# Interface substitutions in a nanobody designed against a putative Se/S carrier protein

## The starting design and its site

The starting design is a 123-residue nanobody (VHH) modelled against helices and adjoining loops of a putative Se/S carrier protein-like domain-containing protein from Bacillota. All structures and effects on binding described here are computational predictions, not measurements.

Target sequence: MRPKKLQCVVTFQTTTEAMTFEKVAKAAGLSGRIIPLPRAIAAGCGLAWKEDPKYRVLLERLINEHNLVYNKIYELVI

Starting binder sequence: EVQLVESGGGLVKPGGSLRLSCAASGFTLSGALTAWFRQAPGKEREFVSAIFLDGTAVYADSVKGRFTISRDNAKNSLYLQMNSLRAEDTAVYYCARLGGPPGDPLGGDPDYWGQGTLVTVSS

Predicted complex (target, then binder):
């Protein structure tokens, strides 16, 4: 069983935003992935992007460089 | 075996320049997310610069405009040109190949770090 640990969780308003985010993040070499939206979060889309918190700055730079659309970034234990 | 070996650190006066090199072996540099991080004494390791797989370079705000990341695919090497150096740039600089979380079957490879090269900026 995989232990829970702190993760960066990016939320979205639409599935299109989530899929675009995934496409760009994977193409850039980030190793995060799409997950079901954690129950603690209310958002417009049932998908989120999970990333190791040590890559948060890289993730923020990717978002800015590619003008990616997202709702919020959380740090949650999951 | 994945290895990253940094070189080019040293003592330099404020306003000076250094060029750091990172020789990679055991993987192709252009096929991985590669980055420079640094760690000053008593501080956590912090992001400096990265090249994404698509060739896009990104920088921490504190070094933007002064540092330039590049890679040479023929030599399988990553570089950091550091100009207009300041005392706060003093740190051990690490080259890294970044991967996914350990044990995640959908993630990437684990992170790999070099041994570091010391940069001291002092009068």
């Amino acid at each position: 069983m995989r232990p829970k640990k702190l993760q960066c969780v990016v939320t979205f308003q639409t599935t299109t935003e989530a899929m675009t985010f995934e496409k760009v993040a994977k193409a850039a070499g980030l190793s995060g992935r799409i997950i079901p939206l954690p129950r603690a979060i209310a958002a417009g889309c049932g998908l989120a992007w999970k990333e190791d918190p040590k890559y948060r700055v890289l993730l923020e730079r990717l978002i800015n460089e590619h003008n990616l659309v997202y709702n919020k970034i959380y740090e949650l234990v999951i | 075996e994945v290895q990253l070996v940094e070189s080019g650190g040293g003592l330099v006066k404020p306003g000076g320049s250094l060029r750091l090199s990172c020789a990679a072996s055991g993987f192709t540099l252009s096929g991985a997310l590669t980055a420079w991080f640094r760690q000053a004494p008593g501080k956590e390791r912090e992001f400096v610069s990265a090249i994404f797989l698509d060739g896009t370079a990104v920088y921490a705000d504190s070094v933007k405009g002064r540092f330039t990341i590049s890679r040479d695919n023929a030599k399988n090497s990553l570089y950091l040109q550091m100009n207009s150096l300041r005392a706060e740039d003093t740190a051990v600089y690490y080259c890294a190949r970044l991967g996914g979380p350990p044990g995640d079957p959908l993630g990437g490879d684990p992170d790999y770090w070099g041994q570091g090269t010391l940069v001291t900026v002092s009068s």

Numbering is sequential along each chain and follows no antibody scheme. In the binder's CDR2, Phe52 rests against target Ala28, Leu58 and Leu62, while Leu53 forms a backbone hydrogen bond with target Ala28. CDR1 Leu33 lies on target Gly29 and Leu30. In the framework, Phe47 meets target Val57 and Leu58, and Asp61 pairs with target Arg61. CDR3 residues Leu98, Gly99 and Asp111 gather around target Tyr55, with Asp111 also forming a salt bridge to target Lys54.

Each trial makes one substitution in the parent, the best design up to that point, and is compared with it.

## CDR3 and CDR2 beside the target's loops

Trial 1 tests p.Gly100Ser, and in simulations of the complex the variant is predicted to bind about as favorably as the parent. Glycine and serine alike only graze target Ser31, so the added hydroxyl appears to find no useful partner. Gly100 stays.

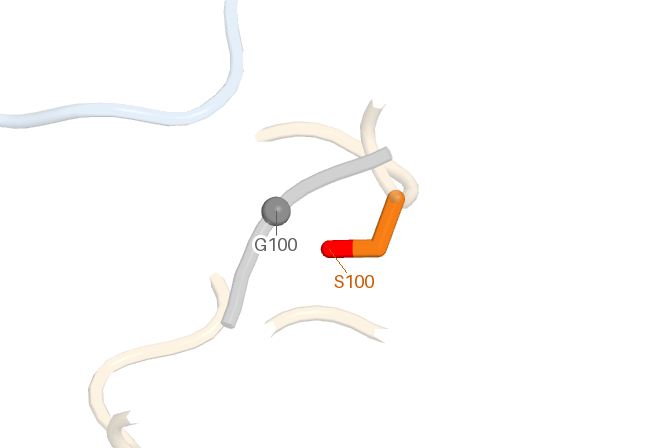
The p.Gly100Ser site with the old binder laid onto the new pose, old residue in gray and new in orange; target residues, blue in other close-ups, are too distant to be drawn. The close-ups each come from a single predicted structure, whose polar contacts are dashed; some don't hold up in repeat predictions, and the text doesn't count them.

In trial 2, following p.Pro101Asp, the nanobody is predicted to bind more strongly. Proline has no steady target contact, whereas aspartate forms a salt bridge with target Lys5. Nearby, the backbone of binder Gly103 gains a hydrogen bond to target Arg2, and binder Asp104 gains a salt bridge to target Lys50. These pairings with basic residues apparently outweigh the closeness of the new carboxylate to target Asp52. The variant becomes the parent.

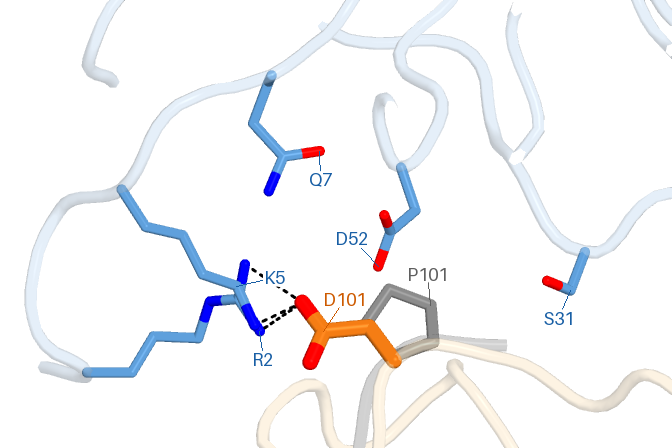
The p.Pro101Asp site with target Arg2, Lys5, Gln7, Ser31 and Asp52.

If p.Leu53Ile is made, as in trial 3, predicted binding is comparable. Either residue lies against target Ala28 and Gly29 and keeps the hydrogen bond to Ala28. That bond joins backbone atoms, which may explain why side-chain branching matters little. Leu53 is retained.

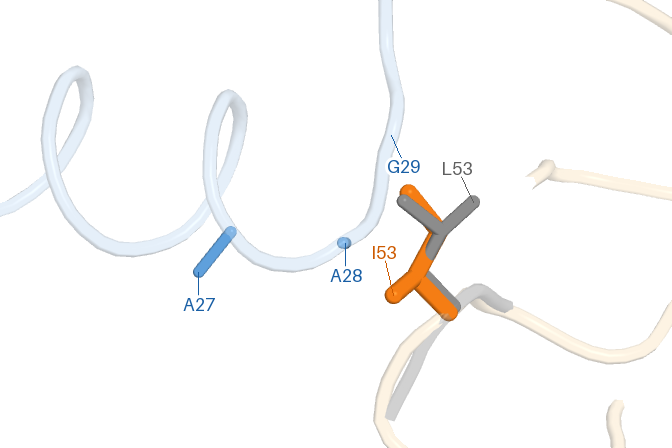
The p.Leu53Ile site with target Ala27, Ala28 and Gly29.

## CDR3 around target Lys54 and Tyr55

For the p.Gly99Trp variant of trial 4, the computed strength of binding shrinks sharply. The parent's Gly99 backbone hydrogen-bonds to target Ser31 and Tyr55, but the variant cannot be placed reliably on the target. Such a close backbone approach probably leaves no room for an indole ring, and the substitution is dropped.

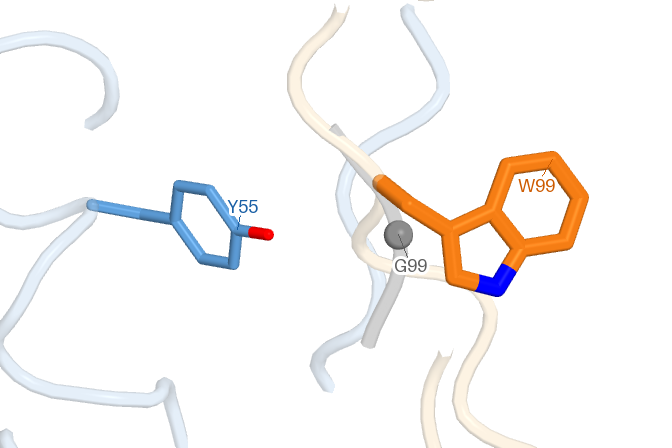
The p.Gly99Trp site with target Tyr55.

In the simulations of trial 5, the p.Gly99Ala variant is predicted to bind less favorably than the parent. Alanine keeps the backbone bond to target Tyr55 but loses the one to Ser31. Binder Asp104 also parts from target Lys50, and binder Leu106 from target Arg33. Even a methyl group seems enough to shift the loop, so glycine stays.

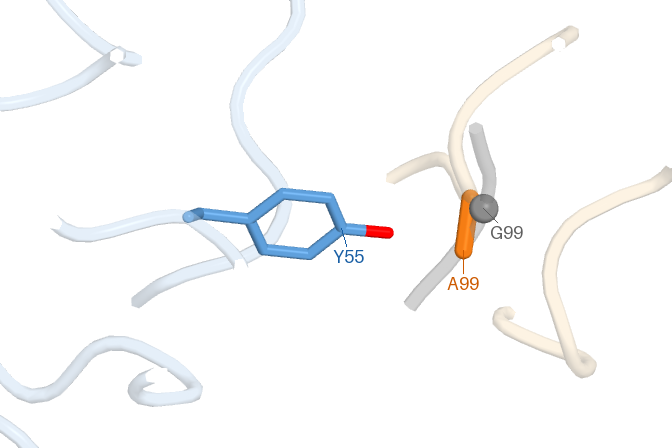
The p.Gly99Ala site with target Tyr55.

Following p.Asp111Arg in trial 6, the nanobody is expected to bind more weakly. Aspartate offers a salt bridge to target Lys54 and a hydrogen bond to Tyr55, while the variant yields no dependable pose. Placing a positive charge beside the lysine plausibly turns attraction into repulsion. Asp111 is kept.

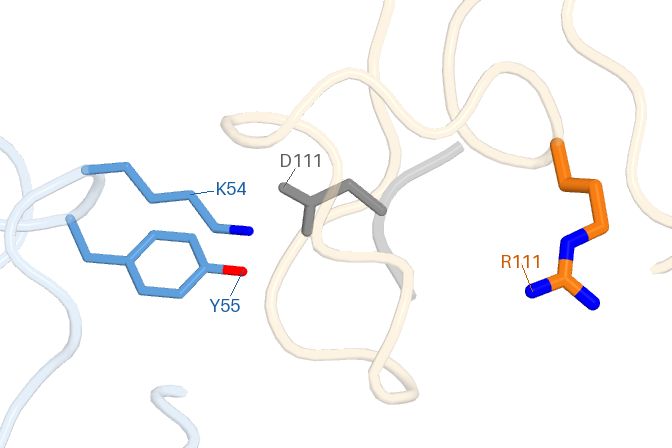
The p.Asp111Arg variant laid onto the parent's pose, with target Lys54 and Tyr55.

If p.Gly100Glu is made (trial 7), modelled binding is poorer. Glycine lightly brushes target Ser31, Lys54 and Tyr55; glutamate brushes only Ser31 and forms no salt bridge. Binder Gly99 loses its bond to target Ser31, and binder Leu106 leaves target Arg33. Since serine was tolerated in the starting design, the size or charge of glutamate may be what disturbs the loop. The parent is unchanged.

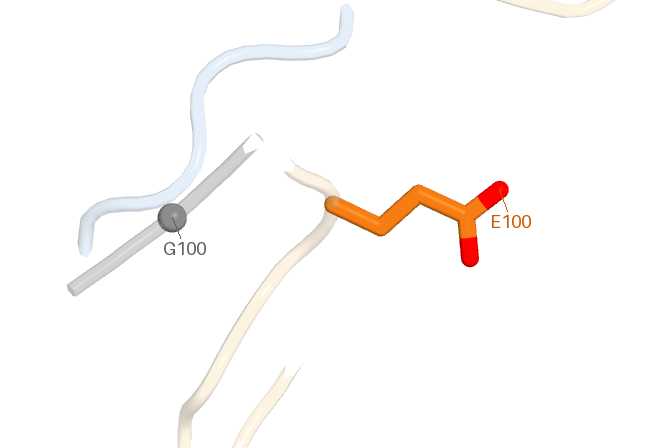
The p.Gly100Glu site with the old binder laid onto the new pose and no target residue near enough to draw.

## CDR2 against the target's helices

For p.Phe52Ile, in trial 8, predicted binding strength declines. The phenyl ring spans a nonpolar patch formed by target Ala28, Leu58 and Leu62, whereas the isoleucine variant has no trustworthy placement. Hydrophobicity without the ring's reach and flat shape appears insufficient, and Phe52 remains.

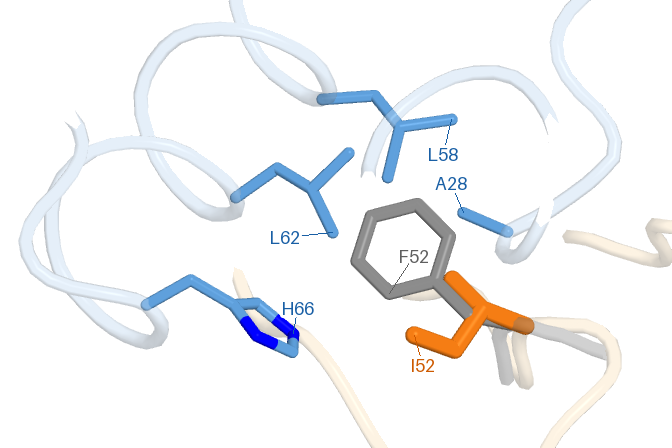
The p.Phe52Ile site with target Ala28, Leu58, Leu62 and His66.

Trial 9 introduces p.Phe52Ala, and the variant is predicted to bind far less favorably than the parent. Again no reliable pose emerges. A methyl group presumably leaves target Ala28, Leu58 and Leu62 largely uncovered, consistent with a greater penalty than for isoleucine. The substitution is not kept.

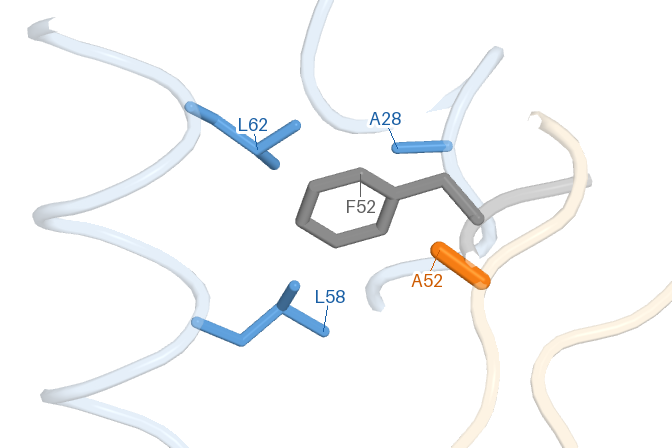
The p.Phe52Ala site with target Ala28, Leu58 and Leu62.

## CDR3 at target Arg33 and Tyr55

Following p.Leu106Glu in trial 10, the nanobody is predicted to bind about as strongly as before. Glutamate lies against target Arg33 as leucine does, with no salt bridge despite the opposite charges. Its methylene groups may supply similar packing. Leu106 stays.

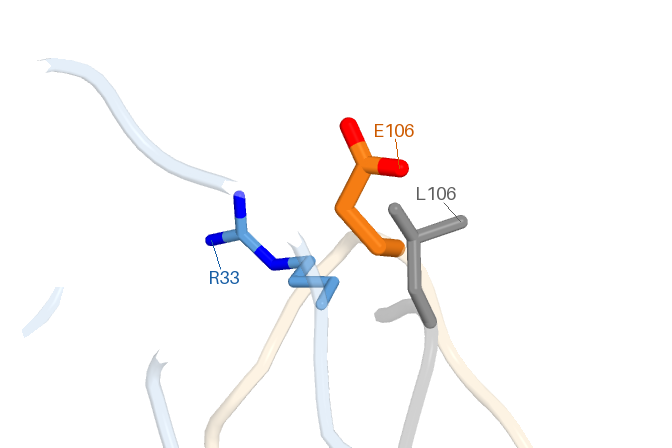
The p.Leu106Glu site with target Arg33.

If p.Leu98Met is made (trial 11), binding is expected to be comparable. Methionine, also nonpolar and similar in size, takes over leucine's contact with target Tyr55. The backbone bond from binder Gly103 to target Arg2 disappears at no evident net cost. The parent keeps Leu98.

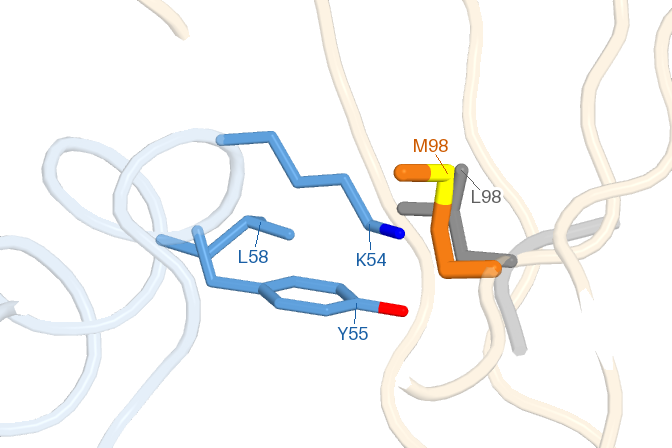
The p.Leu98Met site with target Lys54, Tyr55 and Leu58.

For the p.Gly99Leu variant of trial 12, modelled binding strength falls steeply. Where glycine bonds through its backbone to target Ser31 and Tyr55, leucine leaves the pose uncertain. Together with alanine and tryptophan, this suggests a tight position where a small side chain is costly and a bulky one much more so. Gly99 is retained.

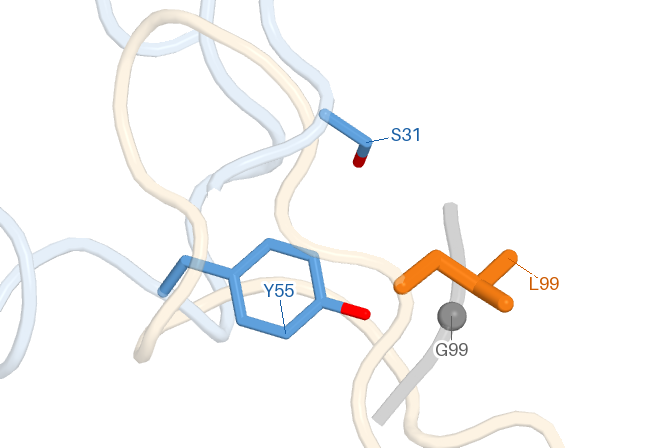
The p.Gly99Leu variant laid onto the parent's pose, with target Ser31 and Tyr55.

## CDR2 and CDR1 around target Ala28

In the simulations of trial 13, the p.Phe52Val variant is predicted to bind far less favorably than the parent. No dependable arrangement replaces the ring's contacts with target Ala28, Leu58 and Leu62. Valine is one carbon smaller than isoleucine and probably covers still less of the patch. The parent stands.

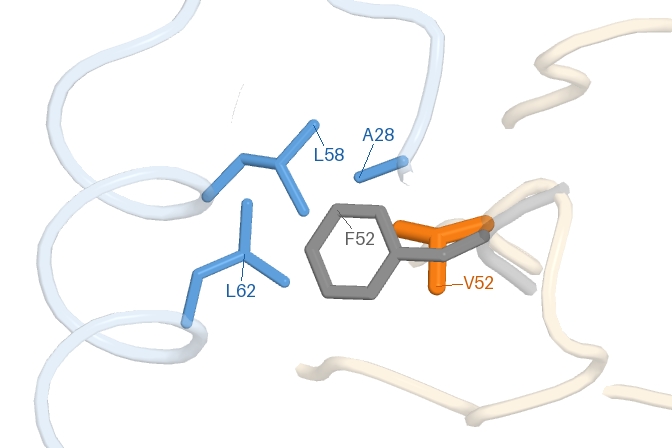
The p.Phe52Val site with target Ala28, Leu58 and Leu62.

Following p.Asp54Thr in trial 14, the nanobody is computed to bind more strongly. Aspartate only skims target Ala27 and His66, and threonine only skims Ala27 and Ala28, so the contacts do not explain the gain. One possibility is that a neutral side chain is easier to accommodate beside alanines than a carboxylate. The variant becomes the parent, carrying p.Asp54Thr/p.Pro101Asp.

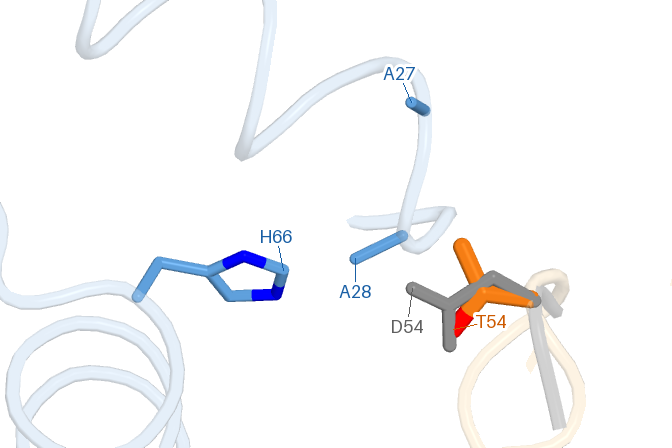
The p.Asp54Thr site with target Ala27, Ala28 and His66.

If p.Ala57Ile is made (trial 15), predicted binding is much the same. Neither residue touches the target consistently, so the extra nonpolar surface seems to go unused. Binder Leu33 loses contact with target Leu58 without an apparent penalty. Ala57 stays.

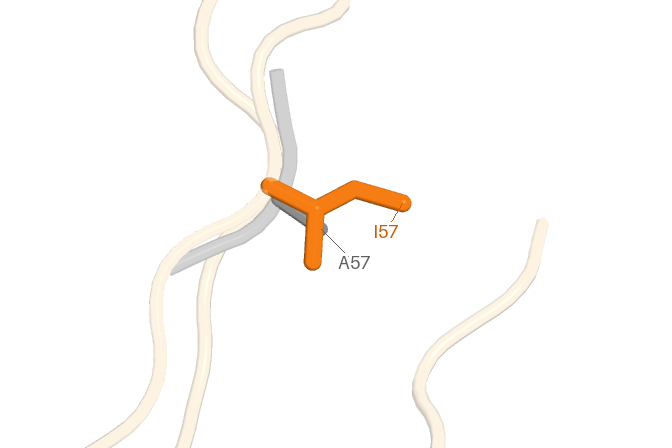
The p.Ala57Ile site, with no target residue near enough to draw.

For the p.Leu33Ile variant of trial 16, the predicted strength of binding grows. Isoleucine keeps leucine's contacts with target Gly29 and Leu30 and exchanges Leu58 for Ala28, while binder Leu98 now reaches target Leu58. The backbone of binder Gly100 bonds to target Lys54 and Tyr55 instead of Ser31, and binder Asp101 loses a hydrogen bond to target Gln7. The benefit may therefore come from a resettling of CDR3 as well as from local fit. This variant becomes the parent.

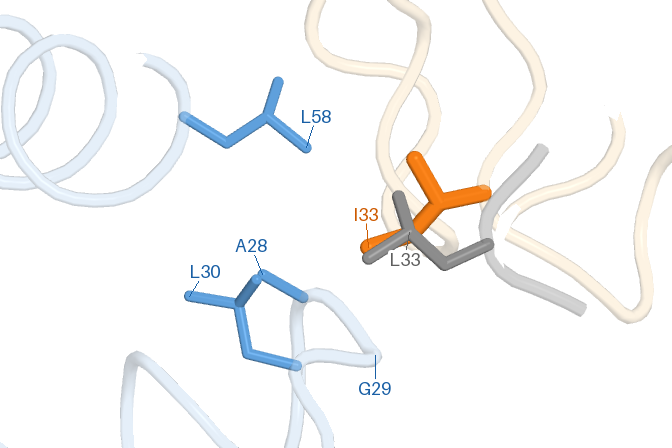
The p.Leu33Ile site with target Ala28, Gly29, Leu30 and Leu58.

Trial 17 repeats p.Phe52Val in this new parent, and the variant is computed to bind far less favorably. Valine retains target Ala28 but loses Leu58 and Leu62, supporting the inference that reach matters here. Contact with target Leu58 passes from binder Leu98 to Ile33, binder Asp111 shifts its packing from target Tyr55 to Lys54, and binder Gly100 loses its bond to Tyr55. Phe52 is kept.

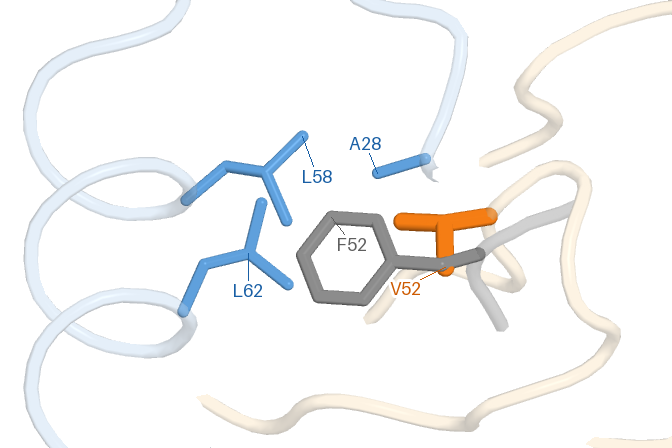
The p.Phe52Val site in trial 17, with target Ala28, Leu58 and Leu62.

## The whole interface

The best design of the series is p.Leu33Ile/p.Asp54Thr/p.Pro101Asp. It is predicted to bind far better than the starting design, and its interface is modelled with moderate confidence.

Final binder sequence: EVQLVESGGGLVKPGGSLRLSCAASGFTLSGAITAWFRQAPGKEREFVSAIFLTGTAVYADSVKGRFTISRDNAKNSLYLQMNSLRAEDTAVYYCARLGGDPGDPLGGDPDYWGQGTLVTVSS

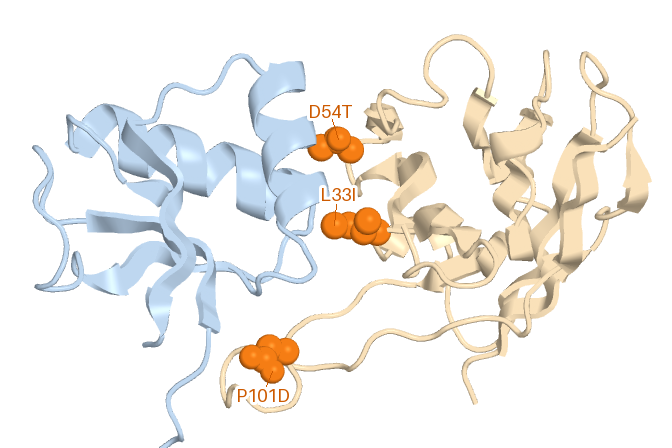
The final complex, with the target in pale blue, the binder in pale orange and the p.Leu33Ile/p.Asp54Thr/p.Pro101Asp side chains as orange spheres.

The predictions favor a binder that covers the target's nonpolar helical patch and meets its nearby lysines with acidic side chains. Binder position 52 does best with phenylalanine spanning target Ala28, Leu58 and Leu62. Beside it, isoleucine is preferred to leucine at position 33, and threonine to aspartate at 54. In CDR3, the models favor glycine at 99 for a close backbone approach to target Tyr55, and aspartates at 101 and 111 facing target Lys5 and Lys54, respectively. Binder Phe47, Asp61 and Asp104 add nonpolar packing or salt bridges, although no trial tests them.

The substitutions tried at binder positions 53, 57, 98 and 106 make little predicted difference, as does serine at 100. The changes to avoid, according to the predictions, are a smaller aliphatic residue at 52, a side chain at 99, glutamate at 100 and a reversal of charge at 111.